# Substitutions in a minibinder against an archaeal nucleotidyltransferase domain protein

The target is a nucleotidyltransferase domain-containing protein from a Candidatus Bathyarchaeota archaeon, or possibly one domain of it.

Target sequence: MRDLEDLAEALRGVLSGEEKVLAAYLFGSKARGESSPESDVDVAVLLSELPENLLDFYLSLAGRLVEAAGNVDLVIANLAPPALNFQVISRGRLVYCRDERARIAFEARVLDEFMDLSRALRRYDECMLEEILSR

Starting minibinder sequence: RLSREQANKARRLKRVLLLLLRLRRERREDGDEDEDEYYFQLRPYLDVAKFKFEQIFGEDEAADFSDALAEADEDEIFDIIKDVLKIIAKFL

Backbone model:
């Protein structure tokens, strides 16, 4: 079984050659150490901009990731649903980052969007704050 | 006192900090003892908190906040988070 750091290094070897990739995350079962050798490698990439021919970019990058790391499922984080992106940043593992400020801005947008969609979460958090302030 | 725009930014920061405290409560209840993995799972929230803190208080104060977090152990991190929440709550 390939260990997580060896996997991350293989992914970085490909991703570092991609100028448009600002950051990348390993997520899903591989990131949690819960996988088998047959499990997919879930990779999310954050792009500085969408390329003009997105399909060609996607297939080229995915093909090279598969060559380096095996069963790779590639997600373009710029286009992913908020719930998926929340899972990527909250439970995934950052494996590559070229631009920290842009990455953190993306993560802030994801958290804001996730929390805006959850009124129950906001109510719970206000109750927790009241407990903190009463002490 | 905060302007309307600053108050909205402060509410956004408050929500991230409360989420951090909730994650801590959930992790302690689960008995997770993997310090390195626990800290790694907190990374995005701490990064976003520092980013939002800068938007409210400026670069000098954000640098101090970031340095305090970097030097802190886990318990100290959450004490800092609670202190920031108390400050923000007084102005909202």
């Amino acid at each position: 079984m390939r260990d997580l750091e060896d996997l991350a290094e293989a992914l970085r070897g490909v991703l570092s050659g991609e100028e448009k990739v600002l950051a990348a995350y390993l997520f899903g079962s591989k990131a949690r150490g819960e996988s088998s050798p047959e499990s997919d490698v879930d990779v999310a990439v954050l792009l500085s901009e969408l390329p003009e021919n997105l399909l060609d970019f996607y297939l080229s990058l995915a093909g090279r990731l598969v060559e380096a790391a095996g069963n790779v499922d590639l997600v373009i984080a710029n286009l992913a649903p908020p719930a998926l992106n929340f899972q990527v940043i909250s439970r995934g593992r950052l494996v590559y980052c070229r631009d920290e400020r842009a990455r953190i801005a993306f993560e802030a947008r994801v958290l804001d969007e996730f929390m805006d969609l959850s009124r129950a979460l906001r109510r719970y958090d206000e109750c927790m704050l009241e407990e903190i302030l009463s002490r | 006192r905060l302007s309307r725009e600053q108050a909205n930014k402060a509410r956004r920061l408050k929500r991230v900090l409360l989420l951090l405290l909730r994650l801590r409560r959930e992790r302690r209840e689960d008995g997770d003892e993997d310090e390195d993995e626990y800290y790694f799972q907190l990374r995005p929230y701490l990064d976003v908190a520092k980013f939002k803190f800068e938007q409210i208080f400026g670069e000098d104060e954000a640098a101090d906040f970031s340095d305090a977090l970097a030097e802190a152990d886990e318990d100290e991190i959450f004490d800092i988070i609670k202190d920031v929440l108390k400050i923000i709550a007084k102005f909202l």

All structures and binding outcomes described here were predicted by computation, and none was measured.

1. The first design introduced Glu33Ile and Ala89Val into the starting binder. Glu33, in a loop, had no lasting contact with the target, while Ala89 in helix 4 lay against target Leu133. The predicted effect was neutral. Ile33 also stayed clear of the interface, and Val89 reached target Leu129 as well as Leu133, apparently to little benefit. The starting sequence remained the working design, the basis for further substitutions.

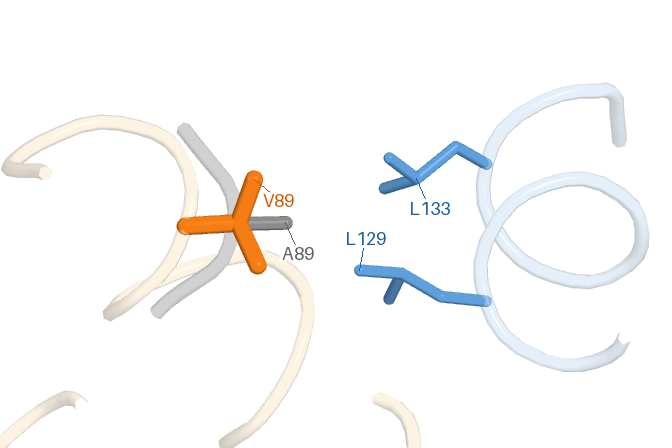
Ala89Val near target Leu129 and Leu133, with the old side chain in gray, the new one in orange and target residues in blue. Dashes in these pictures mark polar contacts in a single prediction; some don't hold up in repeat predictions, and the text doesn't count them.

2. Arg43Lys and Glu54Asp both fell in helix 2. Arg43 had rested on target Leu94 and formed a salt bridge with Glu107, close to the like-charged Arg103; Glu54 had paired with target Arg101. The predicted effect was strongly negative, and the pair was dropped. Neither new residue held a contact. Both kept their charge but were shorter, so reach may matter here.

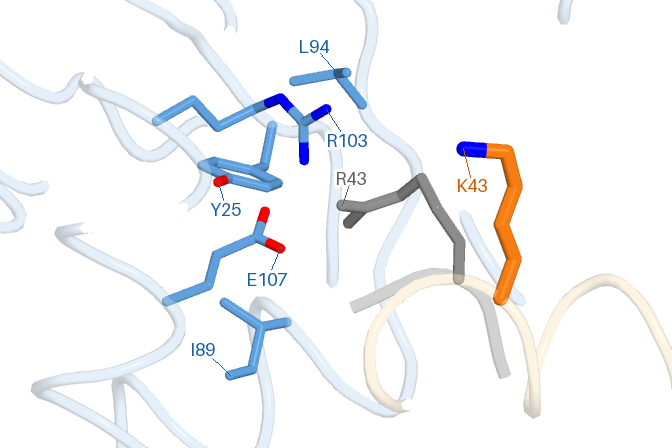
Arg43Lys with target Tyr25, Ile89, Leu94, Arg103 and Glu107.

3. Lys14Ile replaced a helix 1 residue lying on target Leu129, and Lys52Gln removed the helix 2 partner of target Asp112. Together they had a large negative predicted effect and were discarded. Ile14 only grazed Leu129, Gln52 only grazed target Ala108, and binder Arg12 lost its salt bridge to target Asp116. Weaker pairing with the two aspartates may have contributed.

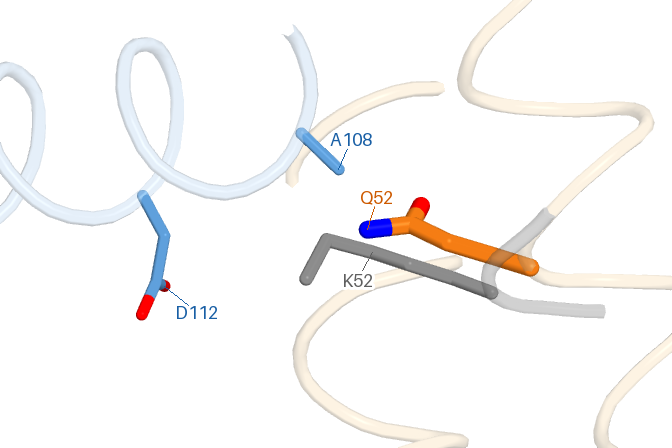
Lys52Gln with target Ala108 and Asp112.

4. Leu19Met was combined with Ala89Val. Leu19 in helix 1 had scarcely reached target Met115, and Ala89 had touched target Leu133. The predicted effect was positive, and this became the working design. Met19 packed against target Met115 and Leu121, while Val89 settled on Leu129. Since Ala89Val had brought no gain in design 1, the long, flexible methionine was the likelier contributor, although it was never tried alone.

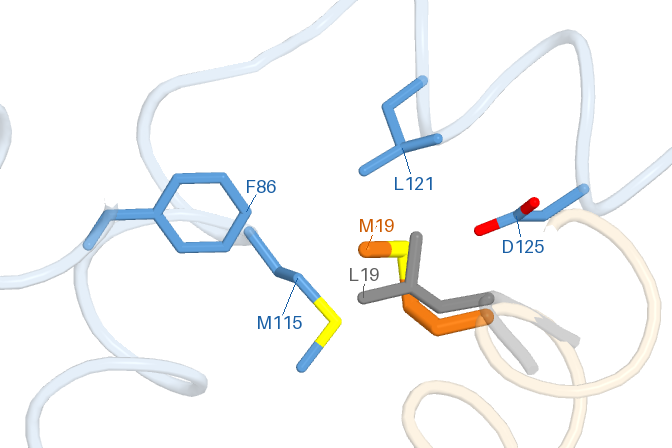
Leu19Met with target Phe86, Met115, Leu121 and Asp125.

5. Leu18Met altered a helix 1 residue that sat against target Asp125 and Leu129. Its companion, Asp47Phe in helix 2, replaced a residue that paired with target Arg103 and touched Ile104, near the like-charged Glu107. The predicted effect was severely negative, and neither was kept. The complex could not be modelled with confidence, so there were no new contacts to interpret.

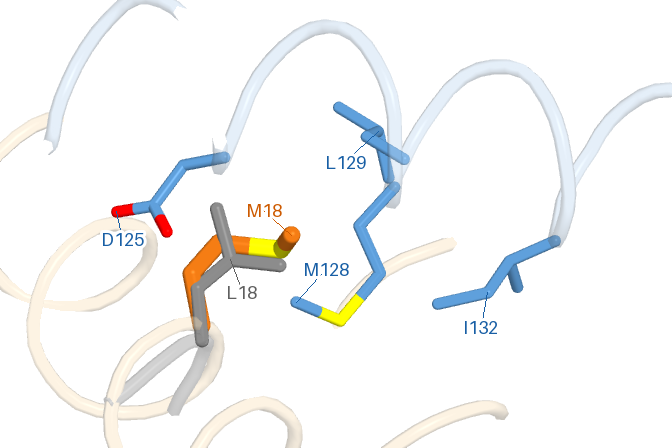
Leu18Met with target Asp125, Met128, Leu129 and Ile132.

6. Two binder arginines were exchanged in Arg15Tyr and Arg43Leu. Arg15 in helix 1 had touched target Met115 and paired with Asp116, close to the positive Arg122; Arg43 had contacted target Leu94 and Glu107. The predicted effect was negligible, and the working design stood. Tyr15 lay on target Met115, Arg122 and Glu126, hydrogen bonding to the last, while Leu43 made no lasting contact. New salt bridges from binder Arg12 and Lys14 to target Asp112 and Glu126, respectively, may have offset the losses.

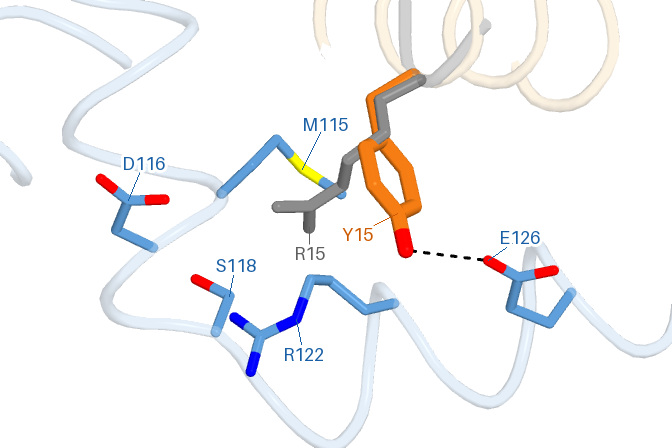
Arg15Tyr with target Met115, Asp116, Arg122 and Glu126.

7. Asp47Trp and Lys52Arg changed the partners of target Arg103 and Asp112, respectively. The design was set aside with a strongly negative predicted effect. Arg52 kept the Asp112 salt bridge and added a hydrogen bond to the backbone of target Ala108. Trp47 lay against target Arg103 and Ile104 but offered no negative charge, which made it the more plausible cause, though other contacts also shifted.

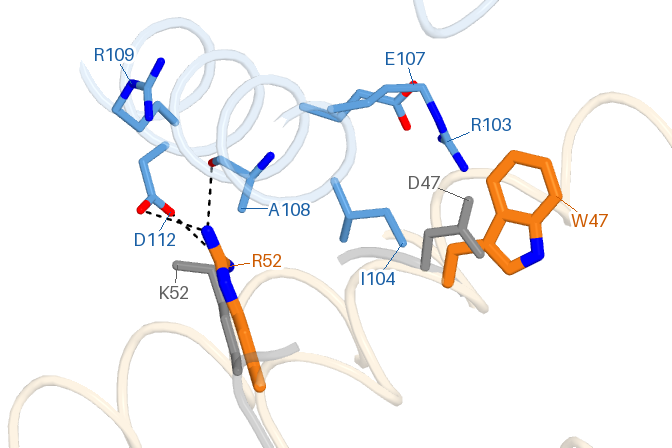
Asp47Trp and Lys52Arg with target Arg103, Ile104, Glu107, Ala108 and Asp112.

8. Glu37Arg and Phe51Trp both lay in helix 2. Glu37 had brushed target Ala31 and Arg93, and Phe51 had covered target Arg101, Ile104, Ala105 and Ala108. The predicted effect was neither positive nor negative, so the pair was not adopted. Arg37 came near the like-charged target Arg32, and Trp51 retained the ring's contacts except for Arg101. This nonpolar patch seemed to accept either aromatic residue.

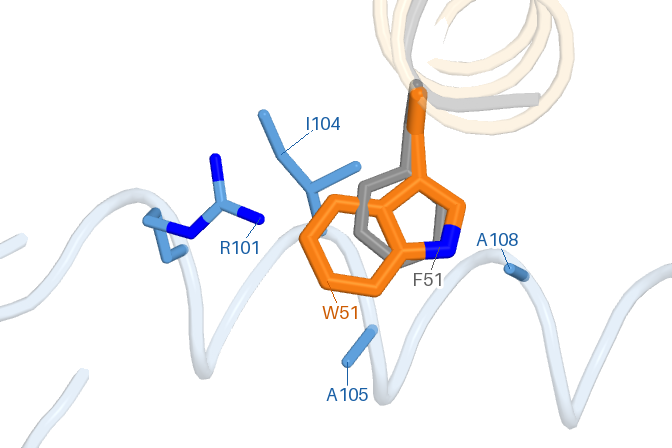
Phe51Trp with target Arg101, Ile104, Ala105 and Ala108.

9. Leu18Gly removed the side chain lying on target Asp125 and Leu129, and Gln41Asn shortened a helix 2 residue that skimmed target Ser90 and Arg91. Their predicted effect was negative, and both were left behind. Gly18 made no lasting contact, whereas Asn41 still skimmed Ser90. Lost packing at position 18 was the likelier explanation, and glycine also tends to destabilize helices.

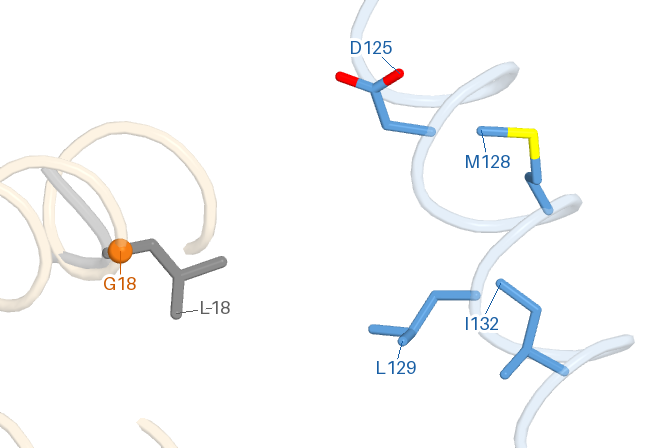
Leu18Gly with target Asp125, Met128, Leu129 and Ile132.

10. Pro44Arg and Glu54Lys added positive charge to helix 2. Pro44 had lightly touched target Ile89 and Glu107, and Glu54 had paired with target Arg101. A large negative effect was predicted, and the working design was retained. Arg44 packed on target Tyr25 and Ile89, hydrogen bonded to the backbone of Ile89 and Gly92, and paired with Glu107, but binder Arg43 lost its contacts. Arg44 was also near target Arg103, and Lys54 faced Arg101, so repulsion may have outweighed the new bonds.

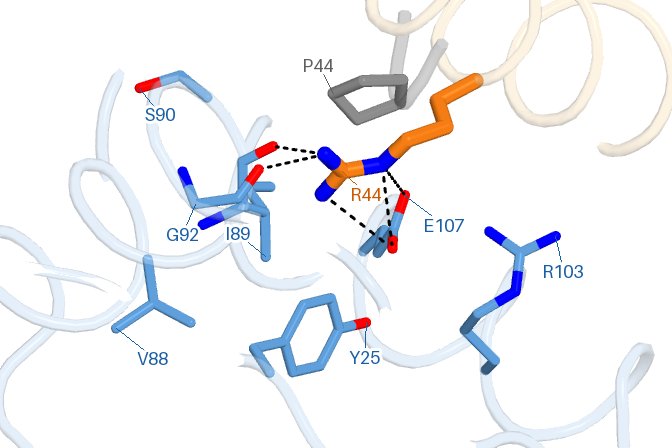
Pro44Arg with target Tyr25, Ile89, Gly92, Arg103 and Glu107.

11. Arg15Tyr was next paired with Arg43Phe, again replacing the arginines that bridged to target Asp116 and Glu107. This time the predicted effect was strongly negative, and the pair was rejected. Tyr15 made the same contacts as in design 6, and Phe43, like Leu43, made no lasting ones. The two designs differed only at position 43, so phenylalanine was responsible for the gap between them, although its contacts did not show why.

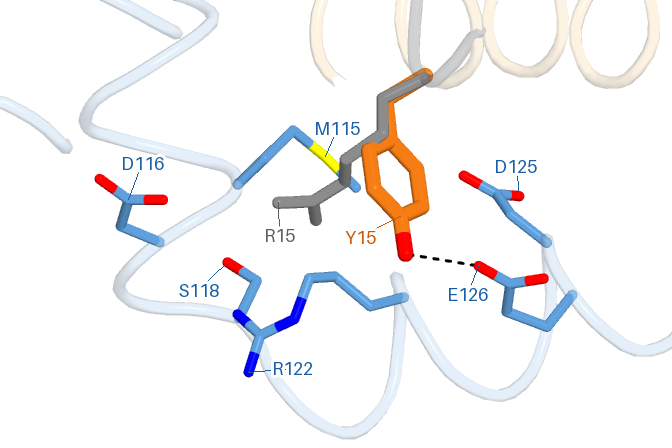
Arg15Tyr with target Met115, Asp116, Arg122, Asp125 and Glu126.

12. Asp47Ser and Lys52Phe took the charges from the binder residues paired with target Arg103 and Asp112. The predicted effect was heavily negative, and neither went forward. No reliable binding arrangement emerged. Small and large replacements for Asp47 had now both appeared in poor designs, suggesting a need for its charge, though each had come with another substitution.

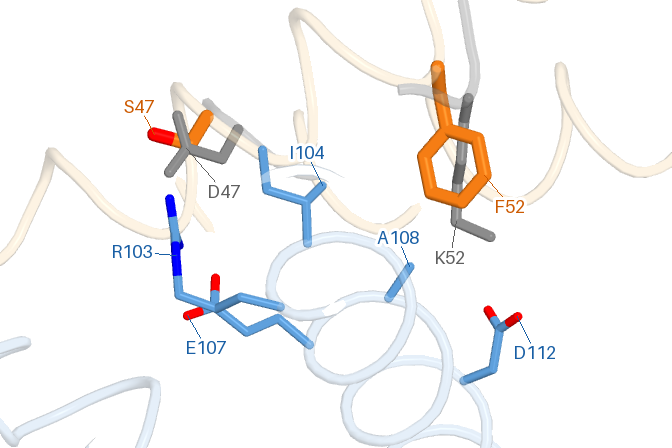
Asp47Ser and Lys52Phe with target Arg103, Ile104, Glu107, Ala108 and Asp112.

13. Leu21Phe enlarged a helix 1 residue resting on target Met128 and Ile132, while Tyr45Met replaced a helix 2 ring resting on target Leu111. This design was also passed over, its predicted effect being strongly negative. Phe21 kept the same neighbors, but Met45 left Leu111 for target Ser90, and binder Arg43 lost touch with target Leu94. Either the uncovering of Leu111 or a poorer fit of the ring at position 21 could have been responsible.

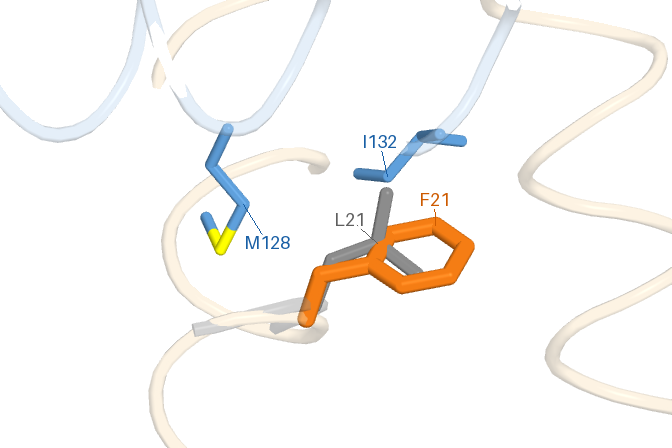
Leu21Phe with target Met128 and Ile132.

14. Arg15Met was combined with Phe40Asn. Arg15 had touched target Met115 and paired with Asp116 near Arg122, and Phe40 in helix 2 had lain against target Arg93. The prediction showed a positive effect, and both substitutions entered the working design. Met15 kept the Met115 contact, giving up the salt bridge but also the like-charge encounter with Arg122. Asn40 stayed on Arg93 and added a hydrogen bond to the backbone of target Gly92. Either change could have supplied the gain.

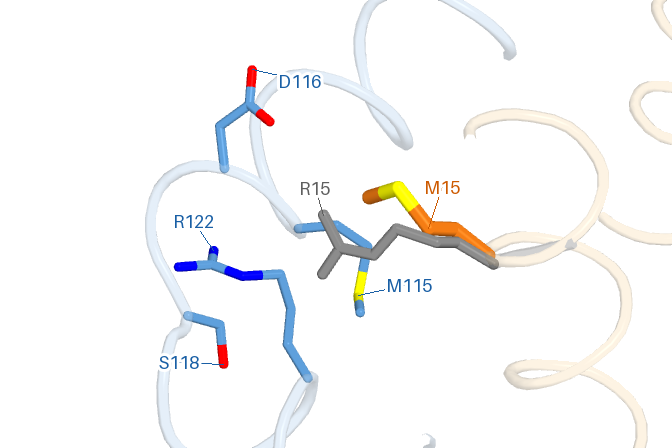
Arg15Met with target Met115, Asp116, Ser118 and Arg122.

15. Leu21Tyr and Lys52Tyr replaced the leucine on target Met128 and Ile132 and the lysine paired with target Asp112. Their joint predicted effect was strongly negative, and they were not retained. Tyr21 touched the same residues as leucine, while Tyr52 lay on target Ala108 without a salt bridge. Binder Arg12 also parted from target Asp116, so the loss of pairing with both aspartates may have played a part.

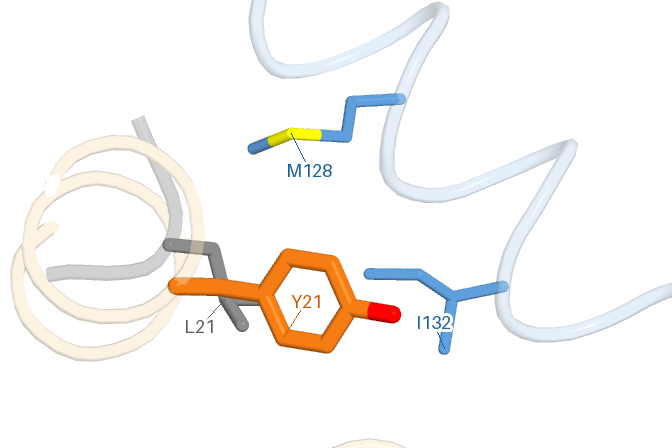
Leu21Tyr with target Met128 and Ile132.

16. Met15Arg restored arginine where methionine had touched target Met115, and Lys52Tyr again removed the partner of target Asp112. The predicted effect was roughly neutral, leaving the working design unchanged. Tyr52 again lay on target Ala108, but Arg15 now bridged to both Asp112 and Asp116. It probably stood in for Lys52 and for binder Arg12, which lost its Asp116 bridge.

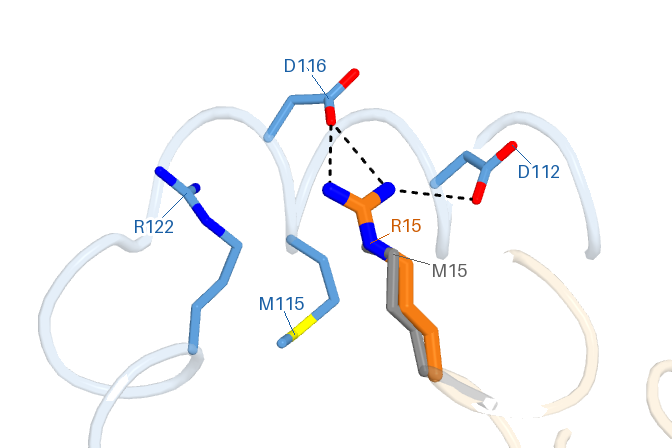
Met15Arg with target Asp112, Met115, Asp116 and Arg122.

17. Leu18Glu placed a charge where leucine had covered target Asp125, Met128 and Leu129, and Glu54Arg reversed the charge facing target Arg101. The effect was predicted to be negative, and the design was dropped. Neither new residue held a contact, and binder Arg22 and Arg25 lost their salt bridges to target Asp125 and Glu131, respectively. Glutamate was probably ill suited to a nonpolar patch beside an aspartate, as was arginine opposite another arginine.

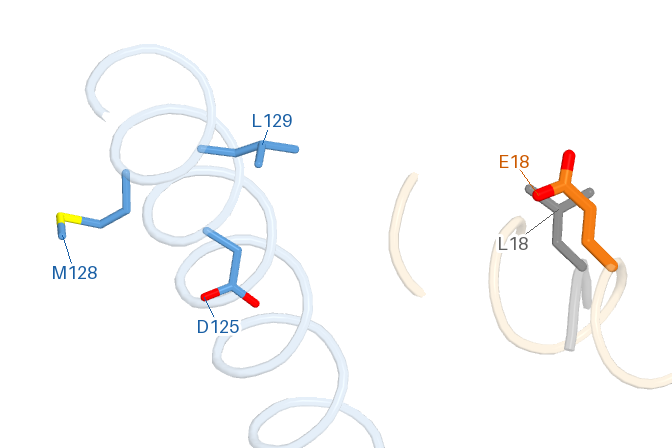
Leu18Glu with target Asp125, Met128 and Leu129.

18. Met15Arg was joined by Leu21Tyr, changing the residues on target Met115 and on target Met128 and Ile132. The pair had a negative predicted effect and was not kept. Arg15 paired with target Asp116 close to Arg122, and Tyr21 kept the leucine's neighbors, but binder Arg22 lost its bridge to target Asp125. Every design with a ring at position 21 had fared poorly, suggesting that leucine fitted better, although the ring's own contacts did not reveal why.

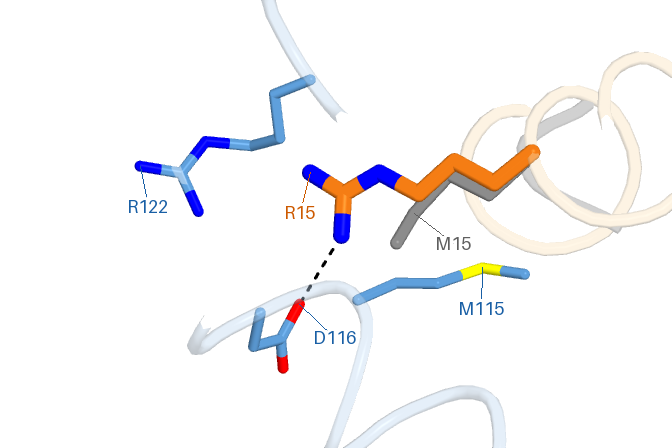
Met15Arg with target Met115, Asp116 and Arg122.

The best design overall was design 14, which carried Arg15Met, Leu19Met, Phe40Asn and Ala89Val. Its interface was modelled with confidence, and it was predicted to bind better than the starting sequence.

Final sequence: RLSREQANKARRLKMVLLMLLRLRRERREDGDEDEDEYYNQLRPYLDVAKFKFEQIFGEDEAADFSDALAEADEDEIFDIIKDVLKIIVKFL

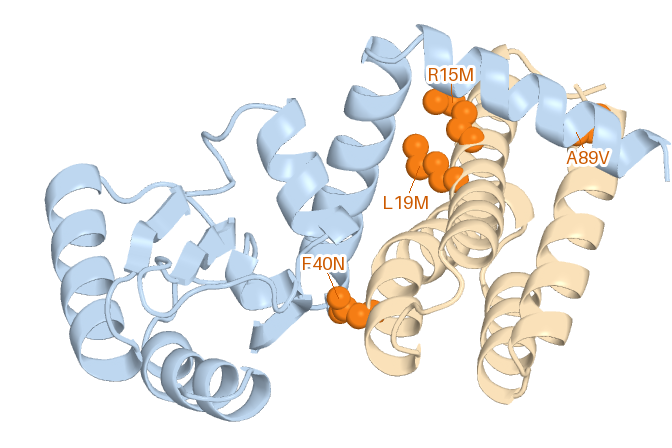
The final complex, with the target in pale blue, the binder in pale orange and the side chains that differ from the start as orange spheres.

Against this target, the predictions favored flexible or aliphatic side chains along helix 1: Met15 and Met19 around target Met115, and Leu18 and Leu21 on the patch formed by target Met128, Leu129 and Ile132. Leu85 and Val89 of helix 4 also covered target Leu129. In helix 2, Tyr45, Val48 and an aromatic residue at position 51 covered the target surface from Ile104 to Leu111, while the polar Asn40 hydrogen bonded to the backbone of target Gly92.

Around this packing, the predictions favored complementary charges. Binder Asp47 and Glu54 met target Arg103 and Arg101, and binder Asp36 and Glu37 met target Arg93. Binder Arg12, Arg22, Arg25, Arg43 and Lys52 met target Asp116, Asp125, Glu131, Glu107 and Asp112, respectively. Some of these pairs appeared replaceable when other salt bridges formed.

The predictions disfavored replacing Asp47 or Leu18, shortening or reversing Glu54, placing a ring at position 21 or phenylalanine at position 43, and leaving target Asp112 without a positive partner. Because the substitutions were made in pairs, most of these preferences remain inferences about the individual positions.